The starting design is a 122-residue nanobody, and the model finds no convincing way for it to sit on its target, a peptidase A2 domain-containing protein from a Geodermatophilaceae bacterium.

Target sequence: MADVWLDGLDTGPLACLVDTGALRTRFSRALAELAGIDVDTSVSHVVVVGGIEVSAAPALVSLRMQGADETLGWEATVWFCDPWPFPFQLLGLEGFLQHFRVTLSAYHEWLECHPET

Starting nanobody: QVQLQESGGGLVQAGGSLRLSCAASGTISRFFTLGWYRQAPGKEREFVATIFGRRFTDYADSVKGRFTISRDNAKNTVYLQMNSLKPEDTAVYYCAVLVTKGVVRVTEMDYWGQGTQVTVSS

The predicted pose of the binder on its target:
């Protein structure tokens, strides 16, 4: 799980699962409402997340992660979904993996994310 | 190339307020980070404030609670509201922007303005 801050949300970081099988970064729609983020409902569509159908709509947002001795920021298109079936958010190819080189150890229960140059 | 022009500096009594403005030659909504730095005579340039996105703001400890950075994308301008000014705030204030896309360190800057003098008298 990675801690990611969403611009406009002052309740602390989001717990995010890095999902190498997901094409898109997806968050709960409720987070967009809390953060004051307007999603583009004109391109809404239905997808299956966690075995249920959800309505997804995109927004361009600013995200942060805290590194060991620096704060990293980037802009991402995130798809905000309703309903949302998880207590965590999903980091996919679009919006995350395109920007980072990710190393993980499931045995030691850690991951490292390094910006792509 | 991005050109930055600061304005709003001047002489003010301690306890007073100033608002600095920085006009950019491009659309500031395309910039990742905008910021203000300052340099007093004989000292290194120091960080004052940055804004990333809409509400990701960072401040130097010495100015927290007194200074506020903001951006107005419609006016293509970044501001620094400086309240409760102290003589130690006397410096040349520089506007700076980061335009490099991708993942960035939030304190890195690409382009700098010419600076505007702020003098706080006791």

All structures and effects described here are a model's predictions, and none has been checked by experiment. Residues are numbered sequentially along each chain, without an antibody numbering scheme. Replacements are always in the nanobody, and each mutant is built from and compared with the current lead, initially the starting design.

## Mutant 1

What does Arg54Met + Gly102Trp + Val103Ile do? Position 54 lies in CDR2 and the others in CDR3, all without known partners. The mutant is predicted to diminish binding. It has no reliable pose either, so contacts cannot explain why.

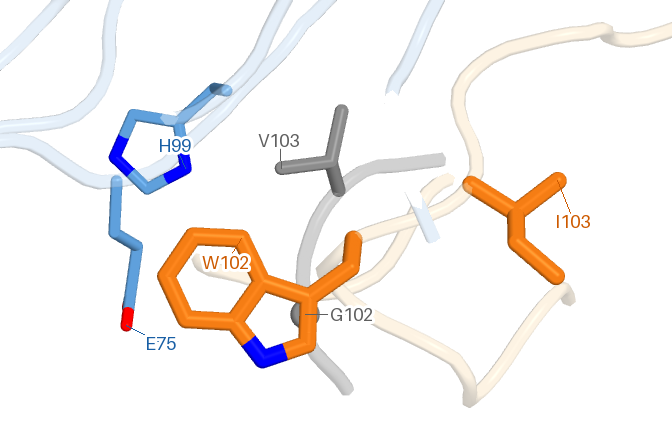
Val103Ile and Gly102Trp near target Glu75 and His99, with the designs superposed, old side chains gray, new ones orange and target residues blue. Here and below, any dashes link polar atoms that lie close in one sampled model; only those that persist from model to model count as bonds in the text.

## Mutant 2

How does Phe56Tyr + Asp58Tyr fare? Neither original CDR2 residue has an established contact. The pair is predicted to be harmful, and the two tyrosines leave the placement unresolved.

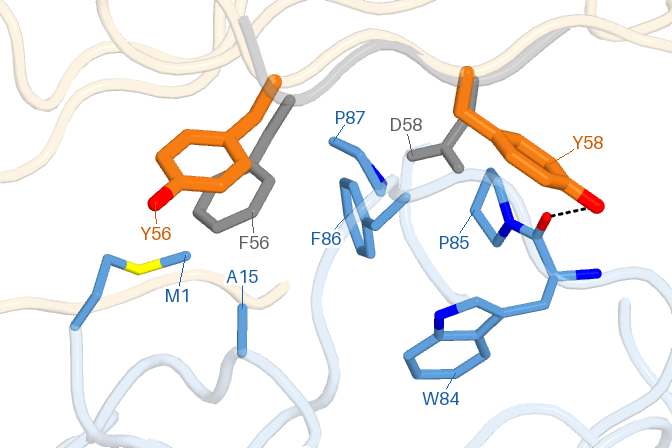
Phe56Tyr and Asp58Tyr, superposed, near target Trp84, Pro85 and Phe86.

## Mutant 3

What follows from Arg54Tyr + Val104Asn? The old residues, in CDR2 and CDR3, have no defined partners. Binding is predicted to diminish. One replacement removes a charge and the other adds polarity, but no dependable pose shows which matters.

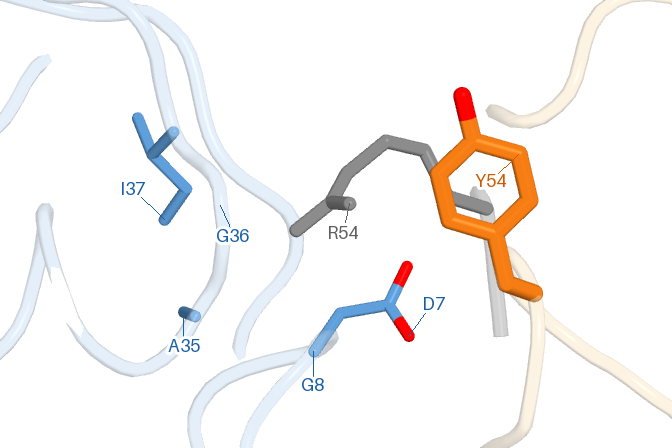
Arg54Tyr near target Asp7, Gly8 and Ala35.

## Mutant 4

What about Phe32His + Phe56Tyr + Val106Asn? These swap one hydrophobic residue in each CDR, none with known contacts, for a more polar one. The prediction is that they are harmful together. Docking stays uncertain, and so does the cause.

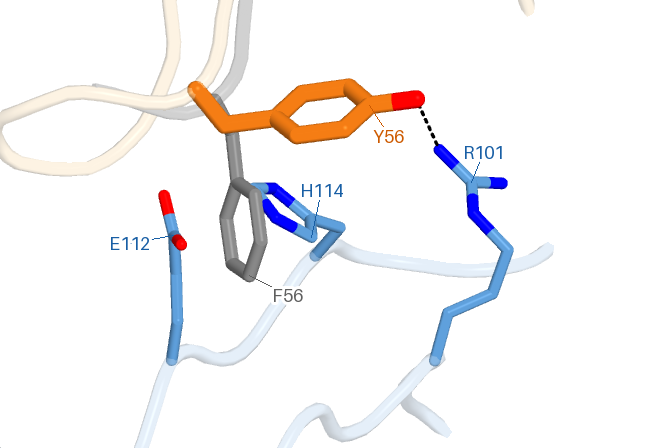
Phe56Tyr, superposed, near target Arg101, Glu112 and His114.

## Mutant 5

Does Ile28Leu + Val99Gly make a difference? Ile28 in CDR1 and Val99 in CDR3 cannot yet be placed against the target. This mutant is predicted to diminish binding. Glycine may loosen CDR3, though there is no trustworthy structure to support that.

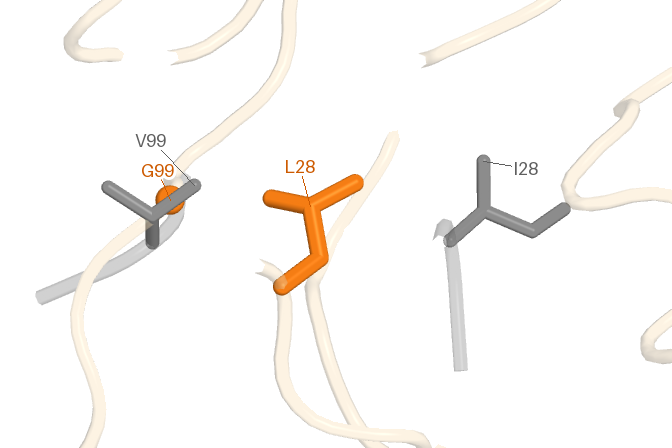
Ile28Leu and Val99Gly, superposed, with no target residue close enough to draw.

## Mutant 6

What happens with Arg54Lys + Arg55Phe? The neighboring CDR2 arginines have no assigned contacts. Replacing both is predicted to be harmful. The loop loses one positive charge, but the still unsettled pose offers no explanation.

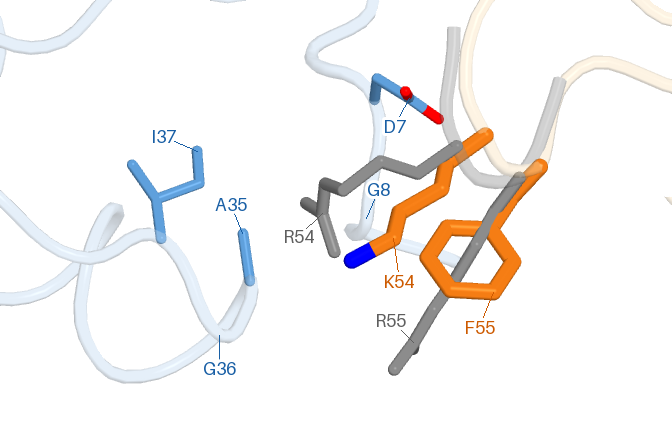
Arg54Lys and Arg55Phe near target Asp7, Gly8 and Ala35.

## Mutant 7

What is the effect of Leu34Met + Phe56Leu + Leu98Ser? The old residues, one per CDR, have no known partners. The combination is predicted to boost binding greatly and becomes the current lead.

A credible pose now appears. Leu56 nestles against the target's strand residues Trp5, Ser62, Leu63 and Arg64 and its loop residue Asp7, to which it also makes a backbone hydrogen bond. Leucine may fit this patch more easily than a rigid ring. Met34 and Ser98 make no lasting target contact, but could shape the loops, so the credit belongs to the three together.

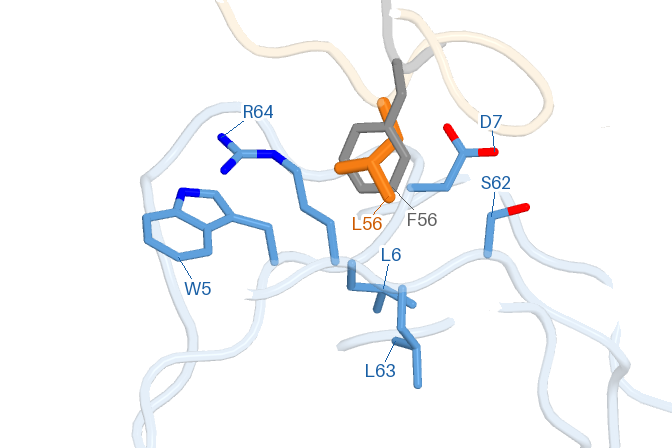
Phe56Leu among target Trp5, Asp7, Ser62, Leu63 and Arg64.

## Mutant 8

How does the new lead respond to Val99Gly + Thr100Pro? Neither CDR3 residue touches the target consistently. The pair is predicted to be very harmful, and the pose becomes unreliable. Glycine frees the backbone while proline restricts it, so the loop may change shape. Both mutants carrying Val99Gly have fared worse, although neither isolates it.

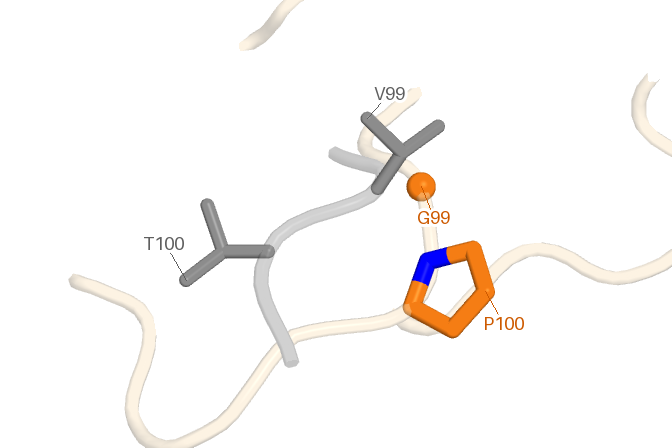
Val99Gly and Thr100Pro, with no target residue within drawing range.

## Mutant 9

What comes of Arg54Tyr + Arg55Gln + Val103Pro? The nanobody's Arg54 and Arg55 form salt bridges with target Asp7 and Asp10, respectively, and hydrogen-bond to the target backbone. Its Val103 rests against target Leu72, His99, Phe100 and Pro115.

Predicted binding diminishes sharply, and no clear pose survives. Neutral side chains cannot replace the salt bridges, and proline may distort CDR3 at its hydrophobic contact. Either could account for the loss.

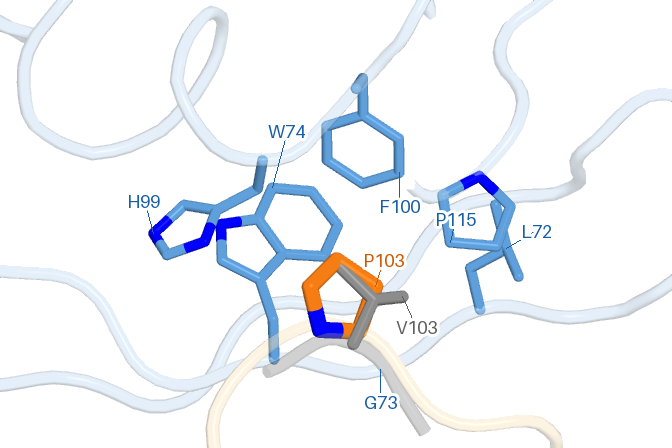
Val103Pro near target Leu72, His99, Phe100 and Pro115.

## Mutant 10

What does Phe32Tyr + Leu56Tyr change? Phe32 in CDR1 lies across target Ser62, Gly73, Trp74 and Glu75, while Leu56 occupies the patch beside target Trp5. The two tyrosines are predicted to be highly harmful. The model can no longer place the nanobody with confidence, perhaps because one or both sites lack room for a hydroxyl-tipped ring.

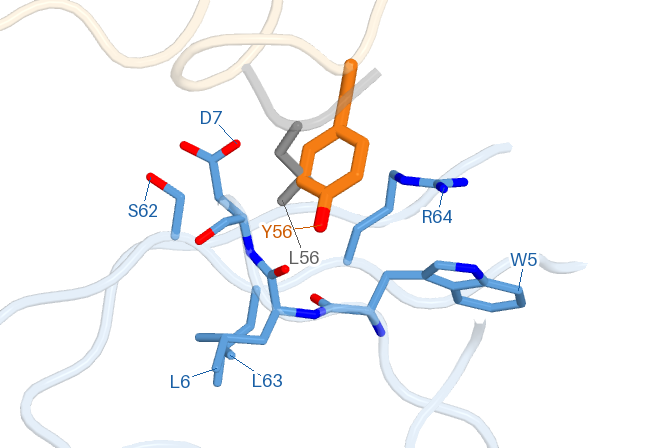
Leu56Tyr beside target Trp5, Asp7, Ser62 and Arg64.

## Mutant 11

Where does Gly53Arg + Val106His lead? Gly53 in CDR2 only grazes target Asp7 and Ser62. Val106 in CDR3 leans on target Glu70 and Thr71 and pairs its backbone with that of Thr71. The mutant is predicted to diminish binding severely.

Arg53 gains a salt bridge with target Glu75 and a backbone hydrogen bond to Asp7. His106 keeps the backbone pairing and adds a hydrogen bond to Thr71, but loses touch with Glu70. Meanwhile the nanobody's Arg54 and Arg55 both lose their salt bridges, and Arg54 also loses a hydrogen bond to the Asp7 backbone. The added arginine may disturb its neighbors, so new bonds can cost better ones.

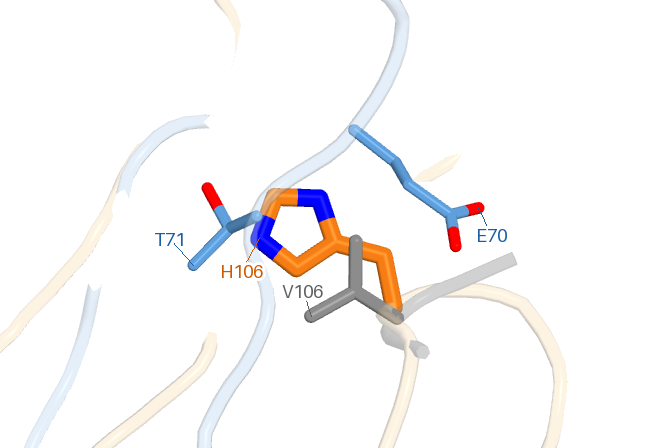
Val106His beside target Glu70 and Thr71.

## Mutant 12

What is the result of Phe32Asn + Arg105Asn? Phe32 covers the target strand around Gly73 and Trp74, and Arg105 in CDR3 lies along target Glu70, Leu72 and Pro115. The model predicts a very harmful effect and loses its grip on the pose. Short, polar asparagine probably cannot cover the surface that an aromatic ring or a long arginine chain does.

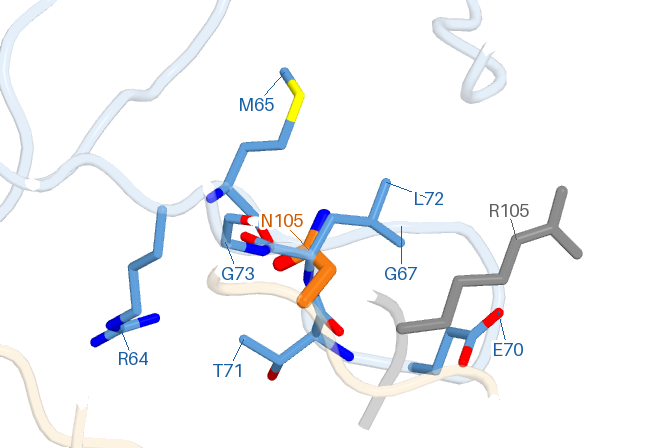
Arg105Asn, superposed, near target Glu70, Thr71 and Leu72.

## Mutant 13

How does CDR2 take Phe52Trp + Leu56Pro? Phe52 presses on target Arg64, Thr71 and Gly73, and Leu56 combines packing with a backbone hydrogen bond to target Asp7. Binding is predicted to diminish greatly, with no dependable pose left. Tryptophan may be too bulky, while proline has no backbone NH to donate and could bend the loop.

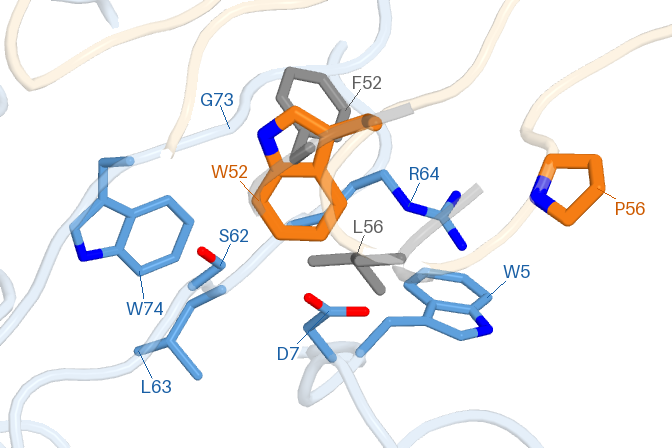
Phe52Trp and Leu56Pro near target Trp5, Asp7, Arg64 and Gly73.

## Mutant 14

What happens under Ile28Leu + Phe52Tyr + Leu56Phe? Ile28 has no stable target contact, whereas Phe52 and Leu56 both touch target Arg64 and nearby strand residues. The set is predicted to be harmful, although a pose persists.

Leu28 still makes no steady contact. Phe56 keeps leucine's contacts and adds target Leu6, so the starting residue can fit here. Tyr52 hydrogen-bonds to target Arg64 but leaves Thr71 and Gly73. The nanobody's Thr57 and Asp58 lose their hold on Arg64, and Asp58 its hydrogen bond to Thr71. The larger side chains may shift this stretch of CDR2.

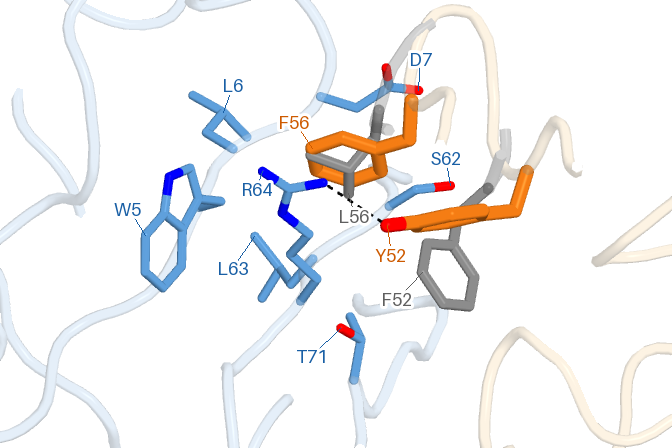
Leu56Phe and Phe52Tyr near target Trp5, Asp7, Arg64 and Thr71.

## Mutant 15

What does Thr57Pro + Val103Asp bring? Thr57 in CDR2 makes a backbone hydrogen bond to target Arg64, and Val103 sits in the largely hydrophobic patch around target Leu72 and Phe100. A steep loss of binding is predicted, and the placement turns uncertain. Proline may disrupt the backbone geometry, and burying aspartate's charge among nonpolar groups is likely to be costly.

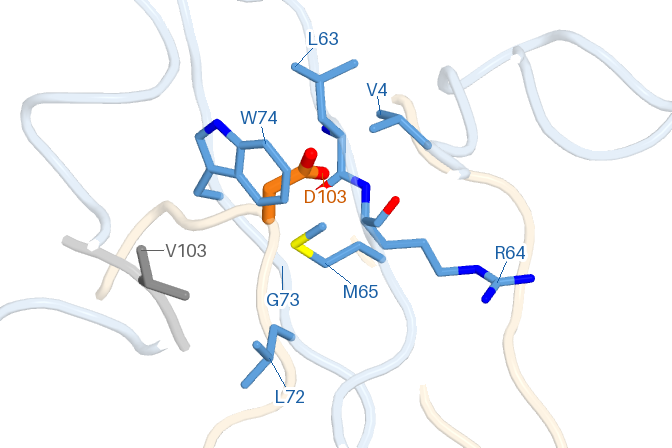
Val103Asp, superposed, near target Leu63, Leu72 and Trp74.

## Mutant 16

How does Thr33Ala + Thr107Asn compare? Thr33 in CDR1 has no regular target partner. Thr107 in CDR3 touches target Glu70 and hydrogen-bonds to it through both backbone and side chain. The pair is predicted to be helpful and is carried forward as the current lead.

Ala33 stays off the target, and Asn107 keeps the packing and backbone bond but not the side-chain bond. Elsewhere, the nanobody's Thr100 now reaches target Glu75. A small settling of the loops is plausible, though the contacts do not clearly explain the gain.

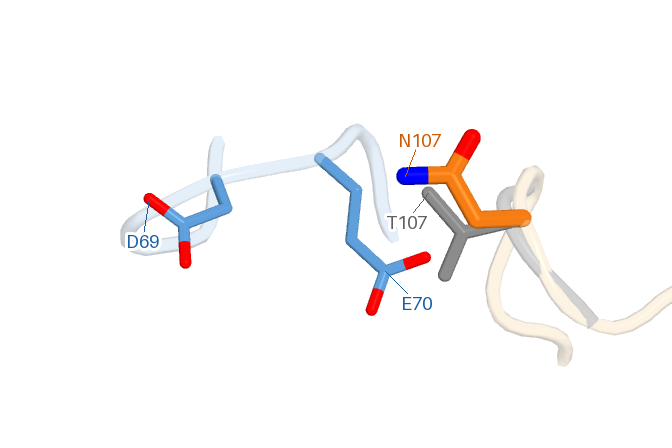
Thr107Asn beside target Asp69 and Glu70.

## Mutant 17

What does Thr57Ser + Thr100Ser do? Thr57 bonds to target Arg64 through its backbone, and Thr100 rests on target Glu75. Trimming a methyl group from each is predicted to boost binding, and both replacements are kept.

Ser57 preserves the backbone bond, Ser100 adds a hydrogen bond to Glu75, and the nanobody's Phe52 extends its packing to target Leu72. The smaller side chains may allow a closer fit, though their separate contributions are unknown.

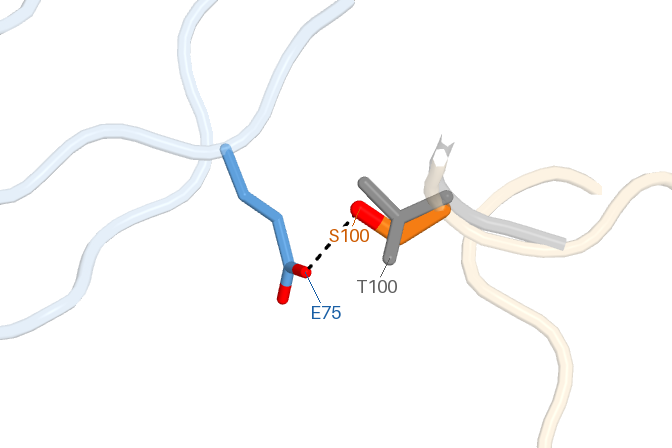
Thr100Ser next to target Glu75.

## The resulting design

Mutant 17 is the best design overall, carrying Thr33Ala + Leu34Met + Phe56Leu + Thr57Ser + Leu98Ser + Thr100Ser + Thr107Asn. It has a confidently modelled interface and is predicted to bind far better than the start.

Final nanobody: QVQLQESGGGLVQAGGSLRLSCAASGTISRFFAMGWYRQAPGKEREFVATIFGRRLSDYADSVKGRFTISRDNAKNTVYLQMNSLKPEDTAVYYCAVSVSKGVVRVNEMDYWGQGTQVTVSS

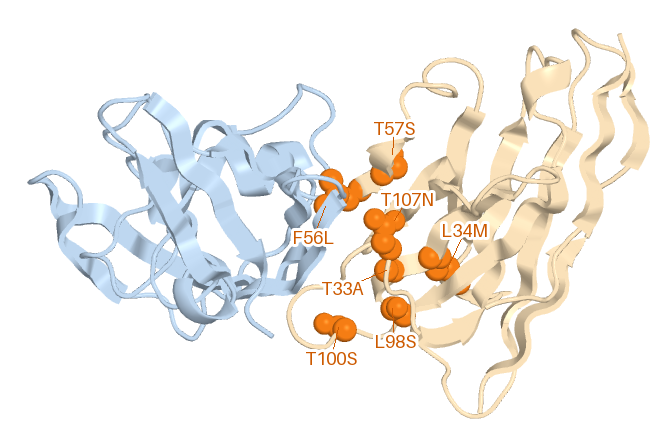
The whole final complex, with the target pale blue, the nanobody pale orange and side chains that differ from the start as orange spheres.

## What the target wants

Most replacements were tested in groups, so preferences at single positions are inferences. In CDR2, the predictions favor arginines at 54 and 55 to meet the target's acidic Asp7 and Asp10, with a small glycine before them at 53. They favor leucine at 56 for the patch beside target Trp5, and serine at 57, whose backbone bonds to target Arg64. The nanobody's Asp58 complements that arginine with a salt bridge and hydrogen-bonds to target Thr71.

The target's strand from Thr71 to Glu75 is the other anchor. The favored nanobody covers it with phenylalanines at 32 and 52, and pairs the backbones of Val104 and Val106 with target Gly73 and Thr71. Position 103 suits a compact hydrophobic side chain against target Leu72 and Phe100, and position 100 a small hydroxyl for target Glu75. The nanobody's Arg105 forms a salt bridge with target Glu70, which Asn107 also holds. Ala33, Met34 and Ser98 belong to the favored design despite making no steady target contact.

The predictions argue against prolines in these binding loops, glycine at 99, a charge at 103, larger or more polar side chains at 32, 52 and 56, and new contacts that come at the expense of the CDR2 salt bridges.